Mutations in a minibinder against Drosophila C3G

The target is guanine nucleotide-releasing factor 2 (C3G) from Drosophila melanogaster.

Target sequence: KSLEIAEQMTLLDAELFTKIEIPEVLLFAKDQCEEKSPNLNKFTEHFNKMSYWARSKILRLQDAKEREKHVNKFIKIMKHLRKMNNYNSYLALLSALDSGPIRRLEWQKGITEEVRSFCALIDSSSSFRAYRQALAETNPPCIPYIGLILQDLTFVHVGNQDYLSKGVINFSKRWQQYNIIDNMKRFKKCAYPFRRNERIIRFFDNFKDFMGEEEMWQISEKIKPR

Starting binder sequence: SEAEFAKLILKFDLQIAKLVIRYARESAEKGDLESAIQILEYAIEHAKIALEIAEKALEELGDPEAKELIREAEELIKEAEKLIEELKREKEK

Predicted structure:
Amino acid sequence: KSLEIAEQMTLLDAELFTKIEIPEVLLFAKDQCEEKSPNLNKFTEHFNKMSYWARSKILRLQDAKEREKHVNKFIKIMKHLRKMNNYNSYLALLSALDSGPIRRLEWQKGITEEVRSFCALIDSSSSFRAYRQALAETNPPCIPYIGLILQDLTFVHVGNQDYLSKGVINFSKRWQQYNIIDNMKRFKKCAYPFRRNERIIRFFDNFKDFMGEEEMWQISEKIKPR
Amino acid sequence: SEAEFAKLILKFDLQIAKLVIRYARESAEKGDLESAIQILEYAIEHAKIALEIAEKALEELGDPEAKELIREAEELIKEAEKLIEELKREKEK
């Protein structure tokens, strides 16, 4: 059911998240060279695949009532992901439901209101303030949104010099890097107590079965012409 | 305190330098010598910052732990520089 699906998504996320080494994240923030961060690449690709997989599952359904059933199922899964502190999968699925091709299809008011309320967590105004507050109150186990970790480290690197002047170390830069990395390490250490369900994992098929962006737009426009 | 904060950052940069050097060795073992060299240069950046923090802590605060950390930072820099030279020679074969 929805809880088991959320648990298995979280196990898959956790397996990839724990393999990310700290040097990978720092090196990526410095120069965005994917050669130096293979485990990080796998994790970010997983996020994108899950999002596109969810969009495809909805768009491939020709019947409007079947599409609403699937959206409601994803909403239930997202509620479980939020409760188990899996922000990464939560945001992957939210980005699917809020994507242009899907959002434009005009869902029942209840669905629209729930998606809008979920979007409040990731509101980018005020630098993701709602998400940062939620994360600060979160105890492990947790899978944070990797995109914001990378963004923060990149901003720290680009926006700060190592030295404020000759012989004066920029401790603010060092402190910002430390806090981001320490928090990531804290979440990497704590495992989820779920058991692997091979039938559900096989059903996911590593989220490989998805359509490209252009195909999704074409299908969306066939369902609801401009 | 400011002294406790500086020690935390010093130890963080040393730990990062160690992890990055290990990661560079693994990259070199896989044959990616150019990446390994660039990764080692990043490790040196962190170790040099750690060295400067440790030298300041010893000079300004008289912190006896800083002496050991200076030595550790100097050794990490030497290790990374030596490995860079070895990898550059191997790359040119």

All structures and outcomes here come from computational predictions of the binding interface, and none has been measured.

Problem 1. The starting binder is the first template, the design that a mutant is made from and compared with. Its D13, in helix 1, forms a salt bridge with target R174. What does D13M do?
Solution. The mutation is predicted to be neutral, and the template stays. M13 packs against R174, binder I49 gains contact with target Y163, and binder L8, I9 and L19 lose some packing. The new contacts may roughly offset the lost salt bridge and packing.

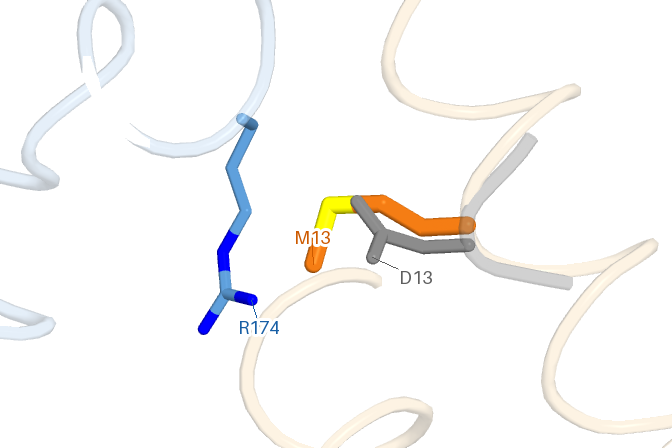
D13M beside target R174, with the old side chain in gray, the new one in orange and the target in blue. Dashes in these pictures mark polar contacts in a single prediction; a bond that most other predictions lack is treated as absent in the text.

Problem 2. D13Y puts an aromatic ring in place of the aspartate that pairs with target R174. How does this mutant fare?
Solution. It is computed to be strongly unfavorable and is dropped. The binder cannot be placed reliably on the target, so no new contacts can be assigned. Tyrosine may be too bulky and rigid for this site.

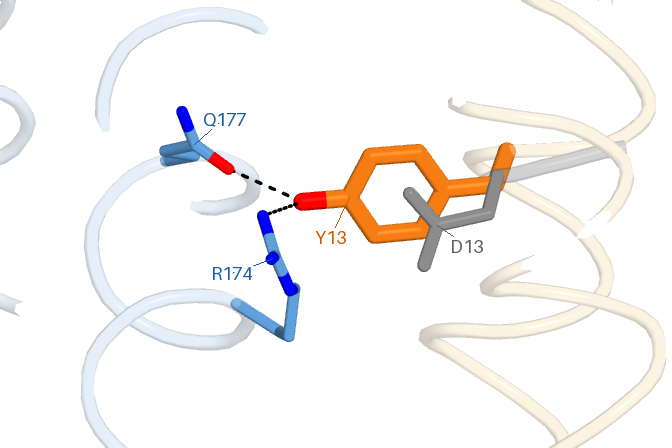
D13Y with target R174 and Q177.

Problem 3. D13V exchanges the same salt-bridging aspartate for a small hydrophobic residue. What follows?
Solution. A severely deleterious effect is predicted, and D13 stays. The modelled binding geometry is too uncertain to interpret. Valine may be too short to replace the salt bridge with packing, and its branching next to the backbone suits helices poorly.

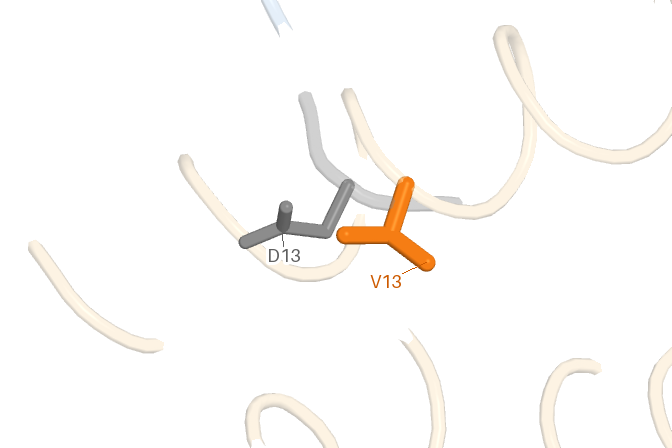
D13V, with the previous binder superimposed on the new pose and no target residue near enough to be drawn.

Problem 4. What happens when D13L replaces the acidic partner of target R174 with leucine?
Solution. This mutation is computed to be strongly favorable and enters the template. L13 packs against R174, while binder H46 loses its hydrogen bond to that arginine, and binder I9 and I49 lose some packing. Leucine probably fits the aliphatic stretch of R174. Since methionine, tyrosine and valine bring no gain, shape seems to matter more than hydrophobicity alone.

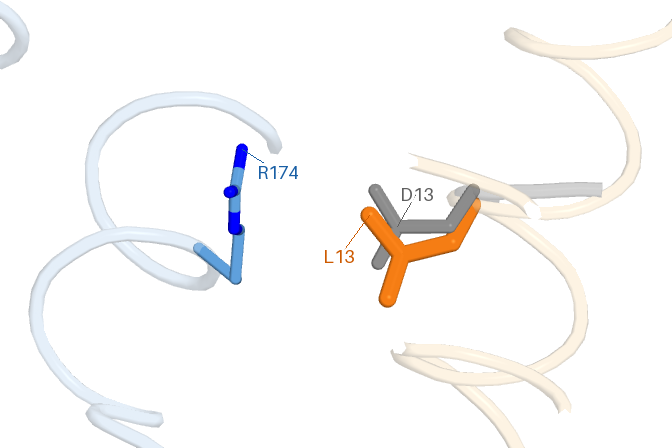
D13L with target R174.

Problem 5. Binder I9, in helix 1, sits against target F171, R174 and W175. What is the effect of I9F?
Solution. It is predicted to be highly deleterious, so I9 is kept. No dependable arrangement of the complex emerges. Aromatic neighbors might seem to invite another ring, but the space between them is probably too tight for phenylalanine.

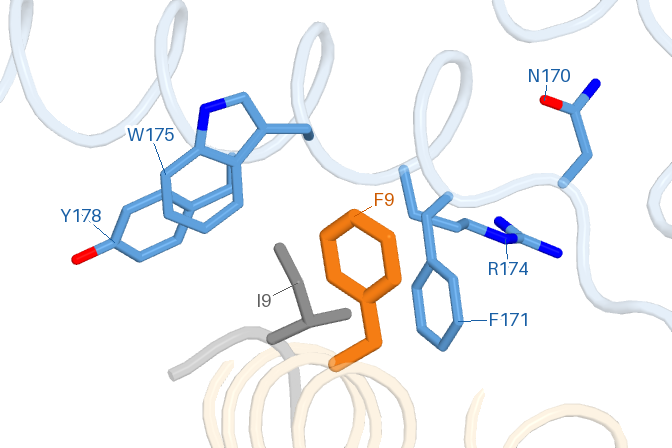
I9F among target N170, F171, R174, W175 and Y178.

Problem 6. Binder S27, in helix 1, makes no consistent contact with the target. How does S27M compare with the template?
Solution. The mutation is predicted to be beneficial and is carried forward. M27 packs against target K36. The likely reason is reach: a long, flexible, nonpolar side chain can meet the hydrocarbon part of a lysine that serine cannot.

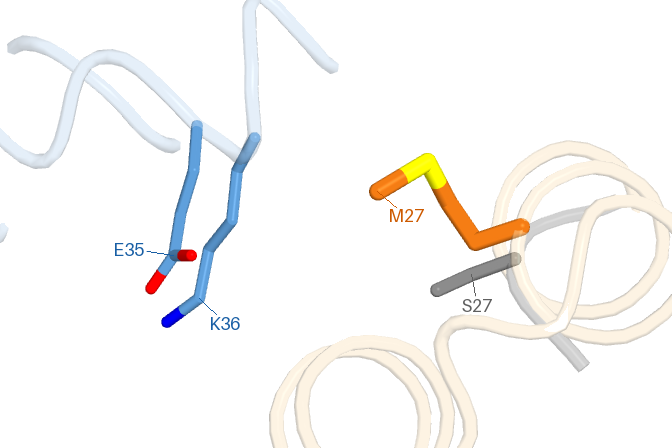
S27M with target E35 and K36.

Problem 7. In binder helix 2, H46 only grazes target R174 and Q177, while E52 packs against target Y163 and hydrogen-bonds to it. What do H46D and E52F do together?
Solution. The pair is predicted to be neutral and is not adopted. D46 forms a salt bridge with R174, and F52 leaves Y163 for target loop residues G167 and I169. Elsewhere, binder Y23 gains a hydrogen bond to target E24, while binder Q38 and I39 lose packing against target K36. Gains and losses may cancel, though neither mutation is tested alone.

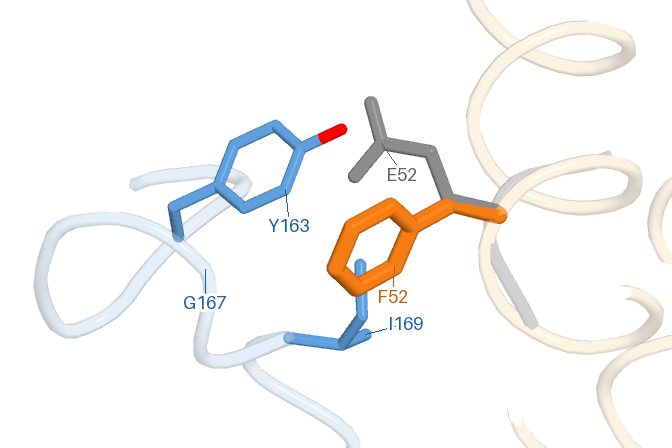
E52F with target Y163, G167 and I169.

Problem 8. Binder F5, in helix 1, touches target F171 and W175, and binder Y42, in helix 2, lies against target L26, L27 and K30. What results from F5M with Y42W?
Solution. The combination is computed to be unfavorable, leaving the template unchanged. M5 keeps W175 but loses F171, while W42 has the same partners as the tyrosine. Binder L8 also loses contact with target Y178. Thinner packing on the target's aromatic residues may be the cost, but the larger ring at position 42 could contribute.

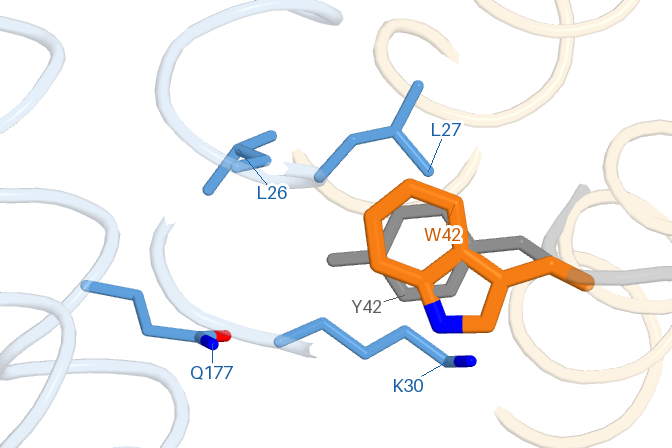
Y42W with target L26, L27, K30 and Q177.

Problem 9. Binder L13 rests on target R174, and binder Y42 on target L26, L27 and K30. How does the mutant carrying L13D and Y42L fare?
Solution. It is predicted to be deleterious and is set aside. D13 restores the salt bridge with R174, and binder E45 gains one with K30, but L42 reaches only L27. Mutant 4 suggests that giving up L13 is costly; the separate effect of the smaller residue at position 42 is unknown.

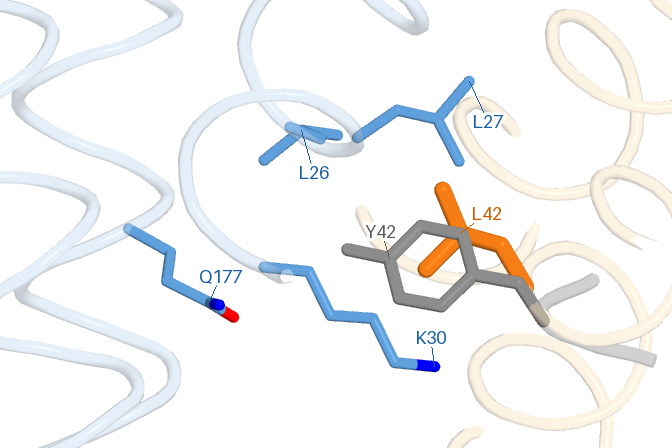
Y42L with target L26, L27, K30 and Q177.

Problem 10. In binder helix 2, Q38 hydrogen-bonds to target K36 and packs against it, while Y42 covers target L26, L27 and K30. What is expected of Q38E with Y42F?
Solution. A slightly favorable effect is computed, and both mutations join the template. E38 keeps the packing on K36 and forms a salt bridge with it, while F42 retains the tyrosine's partners. Charge pairing may help, and the hydroxyl appears dispensable on this largely nonpolar patch, but the gain cannot be assigned to either mutation.

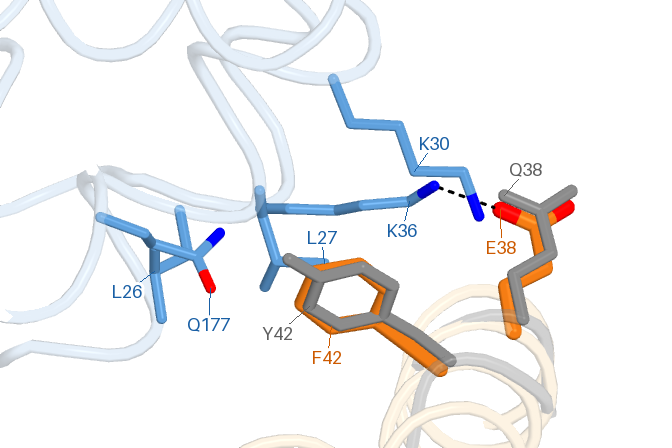
Y42F and Q38E with target L26, L27, K30, K36 and Q177.

Problem 11. In binder helix 1, I9 contacts target F171, R174 and W175, and V20 contacts target P23. What do I9E and V20F do?
Solution. Together they are predicted to be severely deleterious, and neither is kept. The binder's placement becomes uncertain, leaving no trustworthy contacts. Burying a charge beside aromatic rings may be costly even with R174 nearby, and F20 may crowd P23.

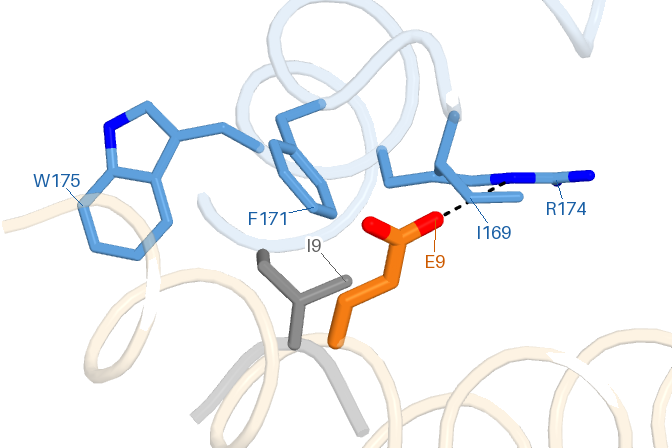
I9E with target I169, F171, R174 and W175.

Problem 12. In binder helix 2, I39 meets target L27 and K36, and I53 meets target I169 and F171. What comes of I39F with I53W?
Solution. The template stays, as the pair is computed to be strongly unfavorable. F39 adds target P23 and E24 to the old partners, and W53 keeps I169 and F171. Some other contacts form, but binder A6 loses F171, and binder L19 loses target I22 and P23. One or both larger rings may lift parts of helix 1 off the target.

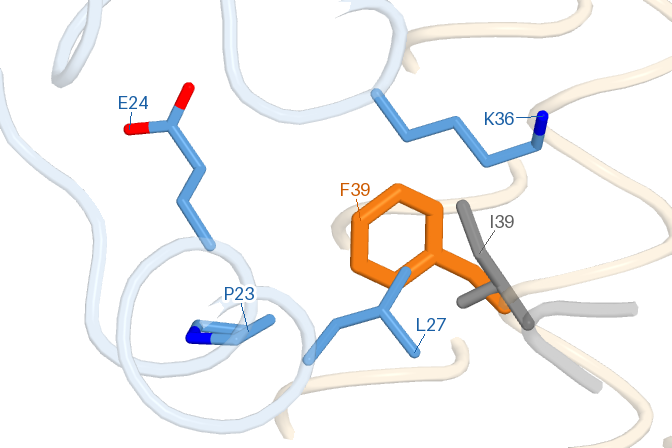
I39F with target P23, E24, L27 and K36.

Problem 13. In binder helix 1, Q15 has no lasting target contact, and V20 touches target P23. How do Q15E and V20L affect the design?
Solution. They are predicted to be slightly beneficial, and this mutant becomes the template. E15 forms a salt bridge with target K185, and L20 stays on P23. Meanwhile, binder E45 comes near the like-charged target D162, and binder I39 loses target K36. The new salt bridge or the leucine's fit may narrowly outweigh these costs.

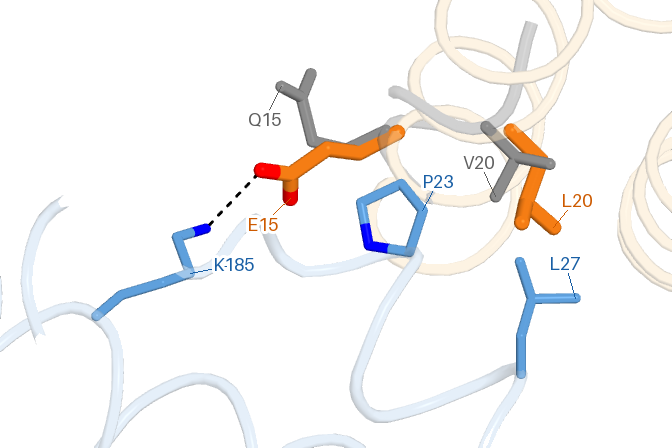
V20L and Q15E with target P23, L27 and K185.

Problem 14. Binder L13 lies against target R174, and binder I49, in helix 2, against target D162 and I169. What is the outcome of L13E with I49K?
Solution. A strongly deleterious effect is predicted, and both mutations are discarded. E13 forms a salt bridge with R174. K49 hydrogen-bonds to target Y163 and keeps I169, but does not pair with D162. These polar contacts probably fail to repay the lost hydrophobic packing and the cost of stripping water from charged groups.

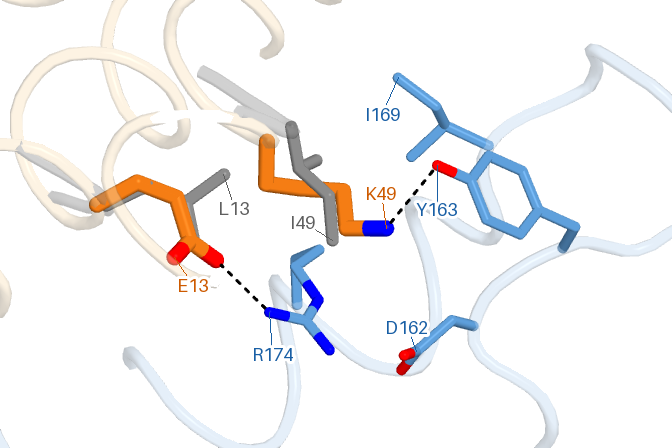
I49K and L13E with target D162, Y163, I169 and R174.

The best design overall is mutant 13, which carries D13L, Q15E, V20L, S27M, Q38E and Y42F. It is computed to be far more favorable than the starting binder, and its interface is predicted with confidence.

Final binder sequence: SEAEFAKLILKFLLEIAKLLIRYAREMAEKGDLESAIEILEFAIEHAKIALEIAEKALEELGDPEAKELIREAEELIKEAEKLIEELKREKEK

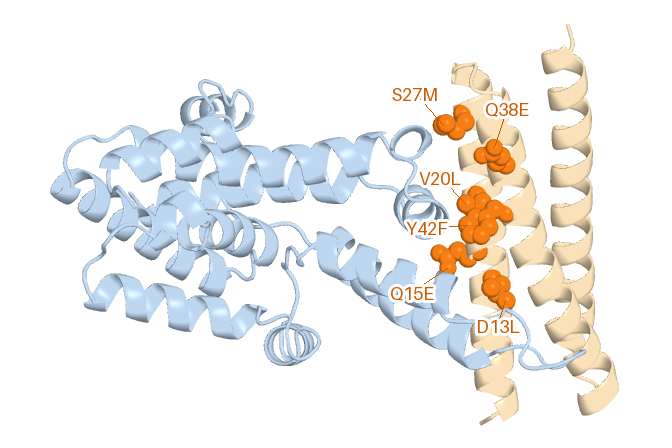
The whole final complex, with the target in pale blue, the binder in pale orange and the side chains that differ from the start as orange spheres.

The predictions favor a closely fitted hydrophobic face on binder helix 1. F5, A6, L8, I9 and F12 cover the target surface around F171, W175 and Y178, while I16, L19, L20 and Y23 cover the stretch from target E21 to L27. At binder position 13, opposite target R174, leucine is clearly preferred among the residues tried. Methionine is favored over serine at position 27, although its contact with target K36 does not persist in the final model.

On binder helix 2, the predictions favor keeping isoleucine at positions 39, 49 and 53, with phenylalanine or tyrosine at 42 against target L26, L27 and K30. Glutamates at binder positions 15 and 38 pair with target K185 and K36, each as part of a double mutant with a slight predicted benefit.

The predictions argue against tyrosine or valine at binder position 13 and phenylalanine at 9. On the evidence of double mutants only, they also discourage larger rings at 39 and 53, and new charges at 9 or 49. An added contact or salt bridge is expected to help mainly when the hydrophobic fit is preserved.